# Editing a minibinder against scorpion phospholipin

The target was phospholipin, a phospholipase A2 from scorpions (Scorpionidae).

Target sequence: MVDLARRCSGSTEGRFLMWECTKWCGPGNNAKCESDLGPLEADKCCRTHDHCDYIASGETKYGITNYAFFTKLNCKCEEAFDRCLTEAYNKEEKESAKSSTKRLQNFYFGTYSPECYVVTCNSKRSGRDAGCENGVATWKKSYKD

Starting minibinder: NLEKALKKLVREAENAESFEEMERIAEEIMRTSGLTDEEKELFKEDFPILLYAAKPKRRRKHQ

A model of the two together, with the target as the first chain:
């Protein structure tokens, strides 16, 4: 199904499938710039989530390795994403937008339920806010773990 | 049922090597899982979330 077209009012033109009415919730992004957002409030959440610290498929980082095809993210980023989607749901006025947001959230955190990692920094000299280049991580089955 | 098919999709896609392989996995699951036409539509609606989950974050960080 190379052509699982997105269904948003007026367009099915995305190269890869994006979540309906979003520019950041899918492979890469369809945004022209950082301020370019689709009409769904959840798009802000995906934009922020797209900038998270991550471990790519096959990559070793923080002393751990991601063997899955899925990108693994820092657990704090996954928690922030879940909370952001709840806020987006509450802000939506149209029931179709609320439903779309809830489906995204339920699938991502209910069905997919990604593993995530927690980084512990080795030393104060290694930096405290910069992703802890020399930090060591452990896997969690989910951010709620 | 639909929930089982989606969970199977997640398990099998974990070992995929490309988005095209994920799509083929999804098609096979829809063909073989006994889903109704309505359930197949719901299955297709959720598939993009796995594409989102598989994407590299800021893969083009040097642009």
């Amino acid at each position: 199904m190379v052509d699982l077209a997105r269904r948003c009012s007026g367009s099915t033109e995305g190269r890869f499938l994006m979540w309906e009415c979003t520019k950041w919730c899918g492979p890469g992004n369809n945004a022209k710039c950082e301020s370019d957002l689709g009409p769904l409030e959840a798009d802000k959440c995906c934009r922020t989530h797209d900038h998270c610290d991550y471990i790519a498929s096959g990559e070793t980082k923080y002393g751990i390795t991601n063997y899955a095809f899925f990108t693994k993210l820092n657990c704090k980023c996954e928690e922030a994403f879940d909370r952001c989607l709840t806020e987006a749901y509450n802000k939506e006025e149209k029931e179709s937008a609320k439903s779309s947001t809830k489906r995204l959230q339920n699938f991502y955190f209910g069905t997919y339920s990604p593993e995530c990692y927690v980084v512990t920094c080795n030393s104060k000299r290694s930096g405290r806010d910069a992703g802890c280049e020399n930090g060591v991580a452990t896997w969690k089955k989910s951010y709620k773990d | 049922n639909l929930e089982k098919a989606l969970k199977k999709l997640v398990r099998e896609a974990e070992n995929a090597e490309s988005f095209e392989e994920m799509e083929r996995i999804a098609e096979e699951i829809m063909r073989t899982s006994g889903l109704t036409d309505e359930e197949k539509e719901l299955f297709k609606e959720d598939f993009p979330i796995l594409l989102y989950a598989a994407k590299p974050k800021r893969r083009r960080k040097h642009q």

All structures and effects on binding described here were computed, not measured.

## The outer contacts of the binder

Trial 1 made the edits E14R/K57A. In helix 1, E14 had packed against target A68 and F70 and shared a backbone hydrogen bond with F69. In the C-terminal loop, K57 had formed a salt bridge with target D50 and touched Y54 and L73. The pair was expected to reduce affinity sharply. No reliable complex emerged, so the charge reversal and the side-chain truncation could not be judged separately.

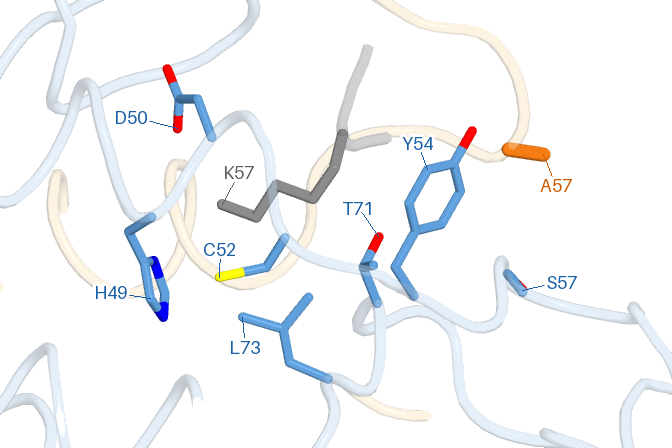
K57A, overlaid on the earlier pose near target D50, Y54 and L73, with the old side chain gray, the new one orange and target residues blue. In every panel, a dashed line is a polar contact in that particular model; the text goes by what most predictions agree on, which may be fewer bonds.

Trial 2 tested S18I/D46V. Loop residue S18 had only grazed target F69, while D46 in helix 3 had paired with target R103 and leaned on F107. A large reduction in affinity was expected. I18 remained peripheral, and V46 still touched F107 but could not form the salt bridge, a plausible part of the cost.

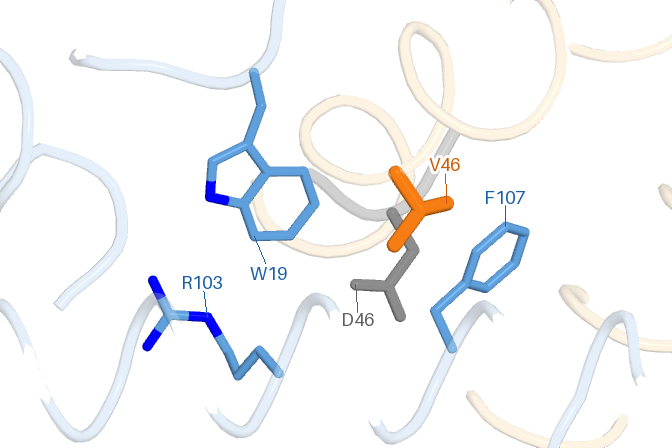
D46V beside target W19, R103 and F107.

In trial 3, E17D/E23P changed a loop residue that brushed target F69 and a helix 2 residue with no lasting target contact. Affinity was expected to fall steeply. The binder could not be placed with confidence, perhaps because proline, which lacks a backbone NH, disturbed helix 2.

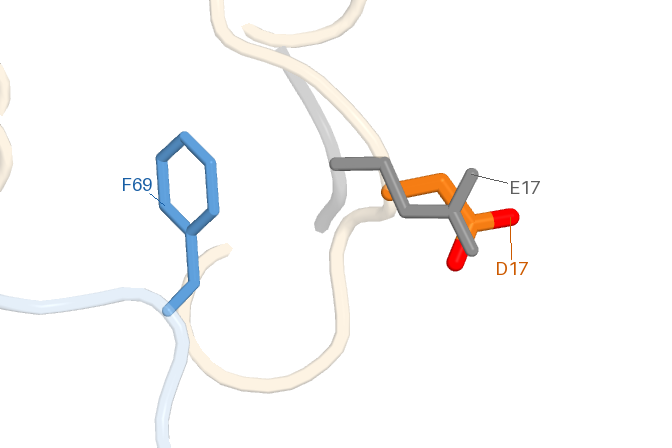
E17D near target F69.

Trial 4 combined L6Y/E45V/L50I. L6 in helix 1 had rested on target F107. In helix 3, E45 had formed a salt bridge with target R103, and L50 had touched F70 and F107. These edits were expected to reduce affinity greatly. The pose became uncertain; losing a charge pair while reshaping hydrophobic contacts may have been responsible.

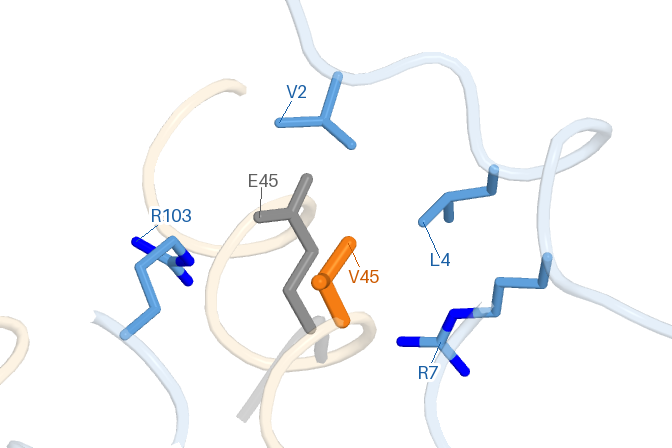
E45V with target V2, L4, R7 and R103.

Trial 5 made E23V alone, at the helix 2 position that lay outside the interface. Affinity was expected to stay about the same. Valine likewise found no steady partner, and the starting design remained the running best.

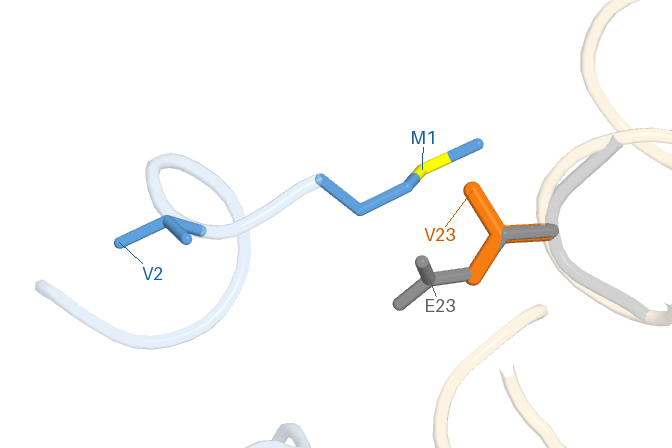
E23V with target M1 and V2.

## The pocket around target H49 and the adjoining loop

Trial 6 introduced A16Q/F19R/Y52L. Loop residue A16 and helix 2 residue F19 had touched target F69, with F19 also reaching P27. Y52 in helix 3 had filled a pocket lined by target C25, G26, C46, H49, F81 and Y108, hydrogen bonding to H49 and D50. The set was expected to reduce affinity severely. No dependable pose was found. Leucine offers neither tyrosine's ring nor its hydroxyl, although the other edits could also have contributed.

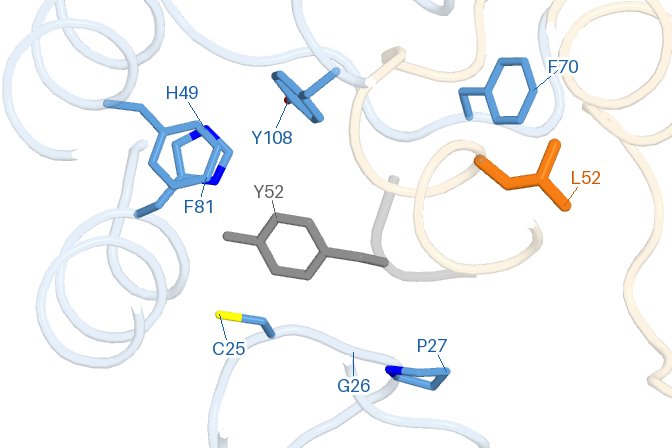
Y52L, overlaid on the earlier pose among target C25, G26, H49, F81 and Y108.

Trial 7 introduced A13S/Y52W/K57P. A13 in helix 1 had touched target F70, Y52 had occupied the pocket, and K57 had paired with target D50. Together the edits were expected to enhance affinity, and they entered the running best. S13 kept the F70 contact, and W52 filled the pocket and hydrogen bonded to D50. P57 gave up the salt bridge but packed against target D50, Y54, T71 and L73, while binder P56 gained contact with Y54. A larger ring and a stiffer loop may both have helped, but no edit was isolated.

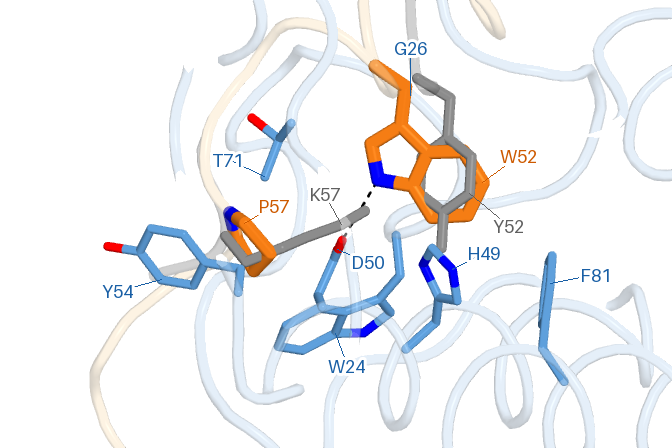
Y52W and K57P with target W24, G26, H49, D50, Y54, T71 and F81.

Trial 8 applied A16W/P57H to this new running best, in which A16 touched target F69 and P57 lay against D50, Y54, T71 and L73. The expected result was a large reduction in affinity. The pose shifted: W16 still touched F69, but H57 had no stable partner, and binder P56 left target Y54. This suggested that the loop had lost its seating, through either edit or both.

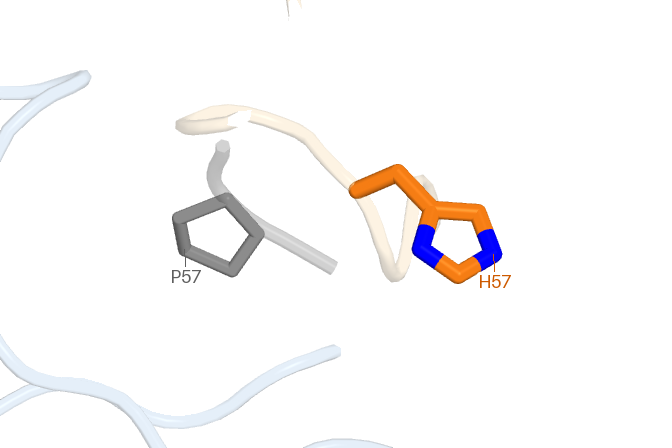
P57H, with the old binder overlaid on the new pose and no target residue near enough to draw.

In trial 9, P56L replaced the loop proline that rested on target Y54. This edit was expected to reduce affinity. L56 touched target T71 instead, while binder A54 lost a hydrogen bond to T71 and P57 lost contact with target D50. Proline's restricted backbone probably helped position its neighbours.

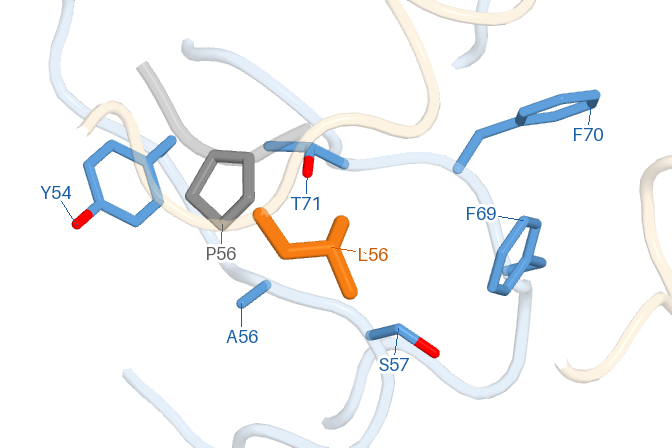
P56L near target Y54, F69, F70 and T71.

## Helix 3 and its neighbours

Trial 10 made P48S in helix 3, where the proline had touched target L17. The edit was expected to enhance affinity and was carried forward. S48 kept that contact and added a hydrogen bond to the L17 backbone. Other contacts rearranged, with binder V10 reaching target F107, M22 reaching F70 and E45 reaching W19. The new bond, or relief of proline's constraint on the helix, could explain the gain.

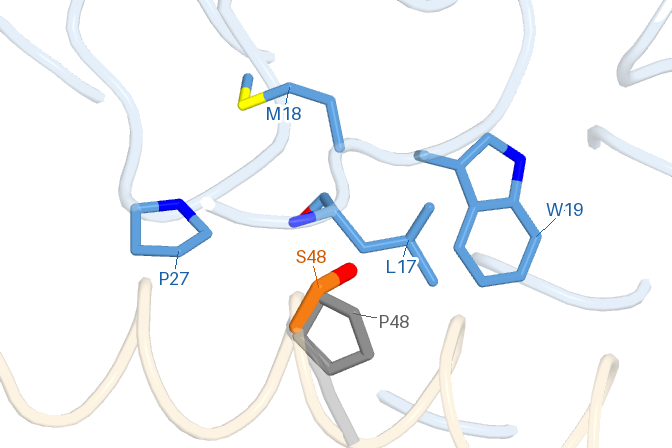
P48S beside target L17, M18, W19 and P27.

Trial 11 tested W52R. In the running best, W52 packed against target G26, P27, C46, H49, D50, F81 and Y108 and hydrogen bonded to D50 and the W24 backbone. A reduction in affinity was expected. R52 formed a salt bridge with D50 and hydrogen bonds to H49 and the C46 backbone, but no longer touched F81 or Y108. The polar gains apparently did not repay the lost aromatic packing and the cost of burying a charge.

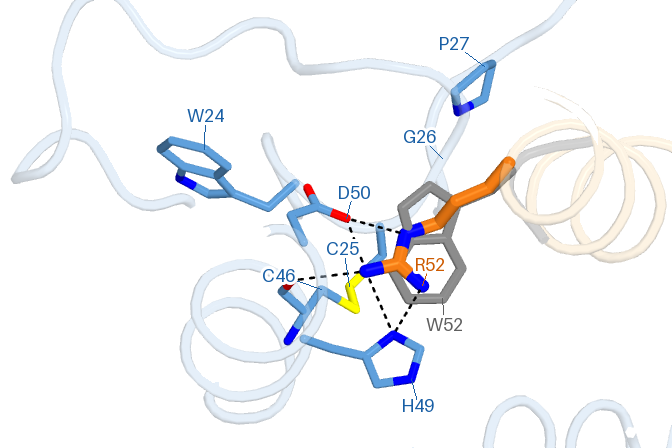
W52R among target W24, C25, G26, P27, C46, H49 and D50.

Trial 12, W52R/K61R, replaced the same pocket tryptophan along with a tail lysine that had no stable target contact. The pair was expected to reduce affinity. R52 again paired with target D50 without reaching F81 or Y108, and R61 stayed unengaged, pointing to position 52 as the likely cause.

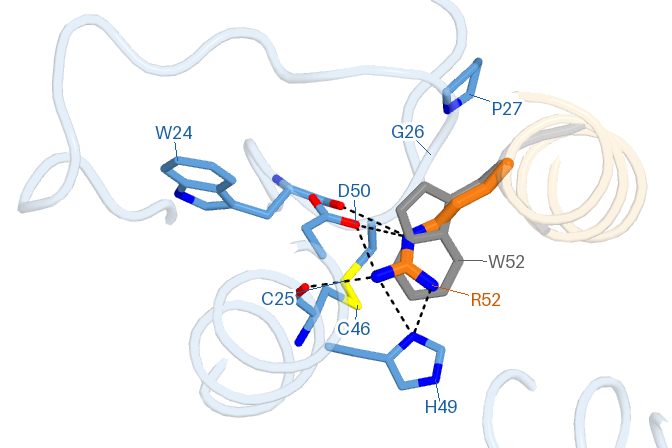
W52R with target W24, G26, C46, H49 and D50.

Trial 13 made P56L in the running best that now contained S48, with P56 still resting on target Y54. Affinity was again expected to drop. Here L56 made no steady contact, and binder M22 and A54 lost their packing on target F70, consistent with the proline helping to hold the pose.

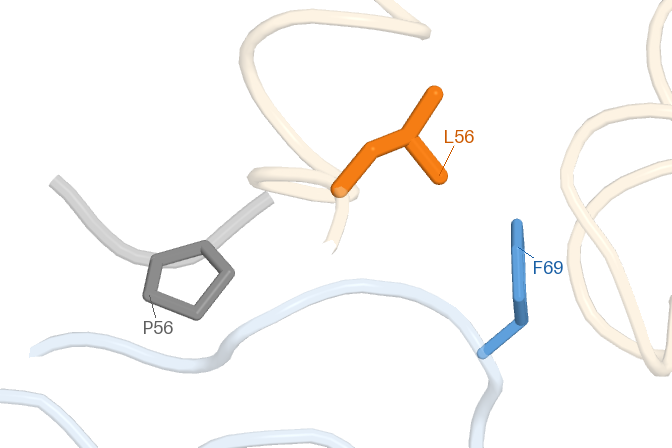
P56L near target F69, with the old binder overlaid on the new pose.

Trial 14 paired D46G/W52R, changing the aspartate that touched target R103 and F107 and the tryptophan in the pocket. This combination was expected to reduce affinity. G46 lost the salt bridge and scarcely reached F107, while R52 again favoured polar partners over F81 and Y108. Because W52R had been unfavourable alone, the share due to glycine was unclear.

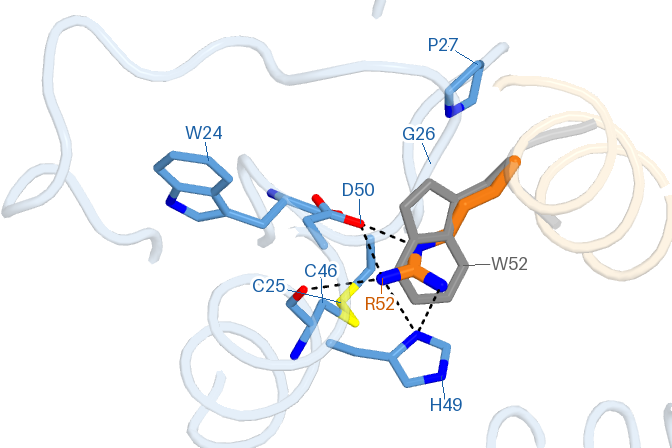
W52R near target W24, P27, C46, H49 and D50.

## Target F69 and F70 and the C-terminal loop

Trial 15 made A16R/E17D/M22K. Loop residues A16 and E17 had skimmed target F69, and M22 in helix 2 had packed on both F69 and F70. A large reduction in affinity was expected. R16 stayed marginal and D17 touched F69, but K22 barely reached either ring. Binder S13 and F19 also lost their contacts with this patch. Added charge probably suited the aromatic surface poorly, though the edits were not separated.

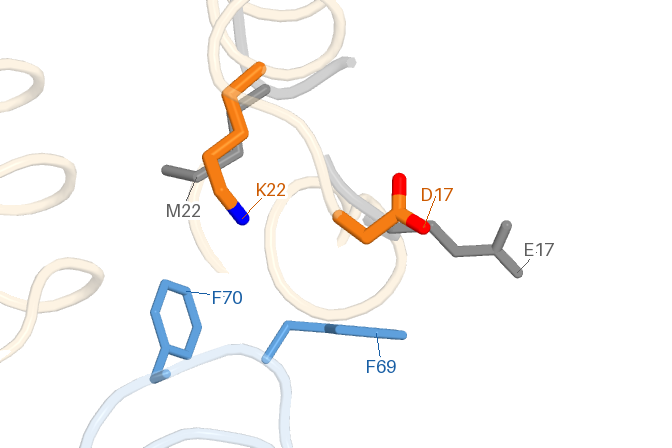
M22K and E17D beside target F69 and F70.

In trial 16, D46G/K55M replaced the partner of target R103 and a loop lysine lying on target P27. The edits were expected to reduce affinity. M55 kept the P27 contact, and its backbone hydrogen bonded to target T71. G46 again lacked the salt bridge, and glycine tends to destabilise helices, making it the likelier but unproven cause.

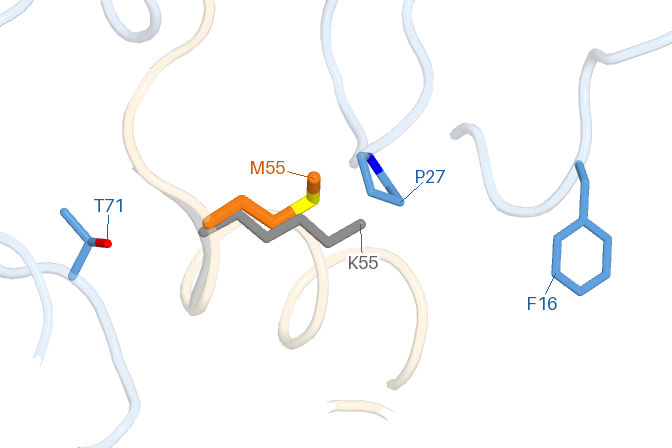
K55M with target F16, P27 and T71.

Trial 17 combined W52R/P56L, replacing the pocket tryptophan and the proline on target Y54. Affinity was expected to decline. R52 paired with target D50 but missed F81 and Y108, and L56 touched Y54 and T71. Since leucine retained the Y54 contact here, any cost at position 56 more likely came from loop shape than from that contact alone.

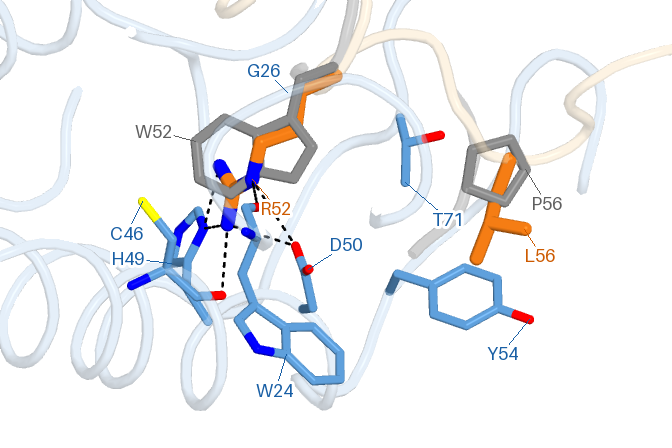
W52R and P56L with target W24, G26, H49, D50, Y54 and T71.

Trial 18 tested E14Q/R58K. E14 had packed on target F70, and loop residue R58 had hydrogen bonded to the backbone of target P27. The pair was expected to enhance affinity and became the running best. Q14 kept the F70 contact without a charge. K58 formed a salt bridge with target D50 and hydrogen bonded to the backbone of W24, G26 and G28. Lysine's compact ammonium group seemed well suited to this cluster of oxygens, although Q14 may also have contributed.

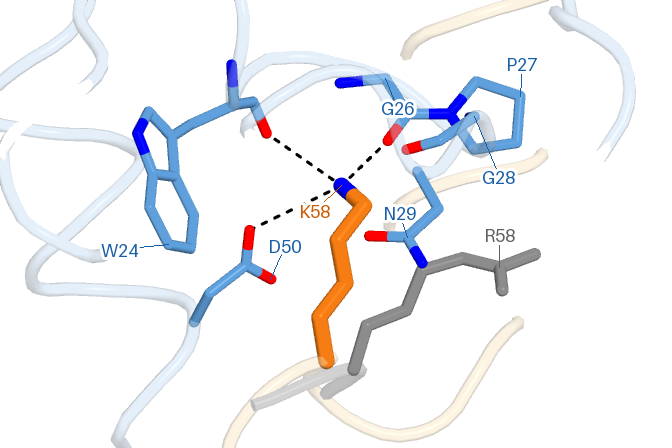
R58K among target W24, G26, P27, G28, N29 and D50.

Trial 19 made L42M/L50F/P56V. In helix 3, L42 had touched target R103, and L50 had nestled among F70, F107 and Y112; P56 had rested on Y54. The set was expected to reduce affinity substantially. M42 and F50 kept the same partners, but V56 only grazed target T71, and binder K58 lost its hydrogen bonds to target W24 and G26. A displaced loop was a plausible cause, as was crowding by F50.

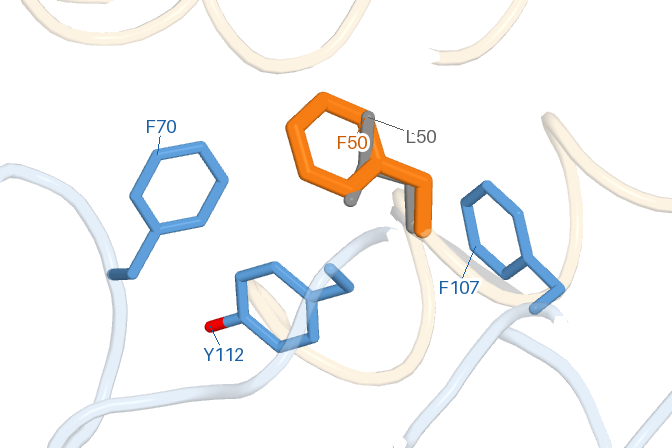
L50F among target F70, F107 and Y112.

## What this target wants from a binder

The best design overall came from trial 18 and carried A13S/E14Q/P48S/Y52W/K57P/R58K. It had a confidently modelled interface and was expected to enhance affinity greatly over the start.

Final minibinder: NLEKALKKLVRESQNAESFEEMERIAEEIMRTSGLTDEEKELFKEDFSILLWAAKPPKRRKHQ

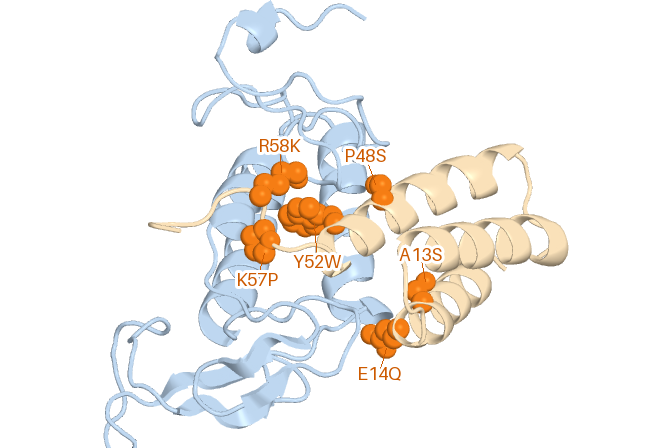
The final complex, with the target pale blue, the binder pale orange and side chains that differ from the start as orange spheres.

The predictions favoured a large aromatic residue with a hydrogen bond donor at binder position 52, filling the pocket by target H49, D50 and F81. Around it, hydrophobic binder residues L6, V10, F19, M22, I49 and L50 covered target F69, F70, F107 and Y112, while acidic E45 and D46 paired with target R103. Serine was preferred to proline at binder position 48. In the binder's loop, the favoured arrangement was proline at 56 and 57 against target Y54, followed by lysine at 58 to meet target D50 and the nearby backbone oxygens.

The clearest edits to avoid were W52R and P56L, each expected to reduce affinity on its own. Evidence from combined edits also argued against removing the binder's acids at 45 and 46, placing positive charges beside target F69 and F70, or putting proline in helix 2.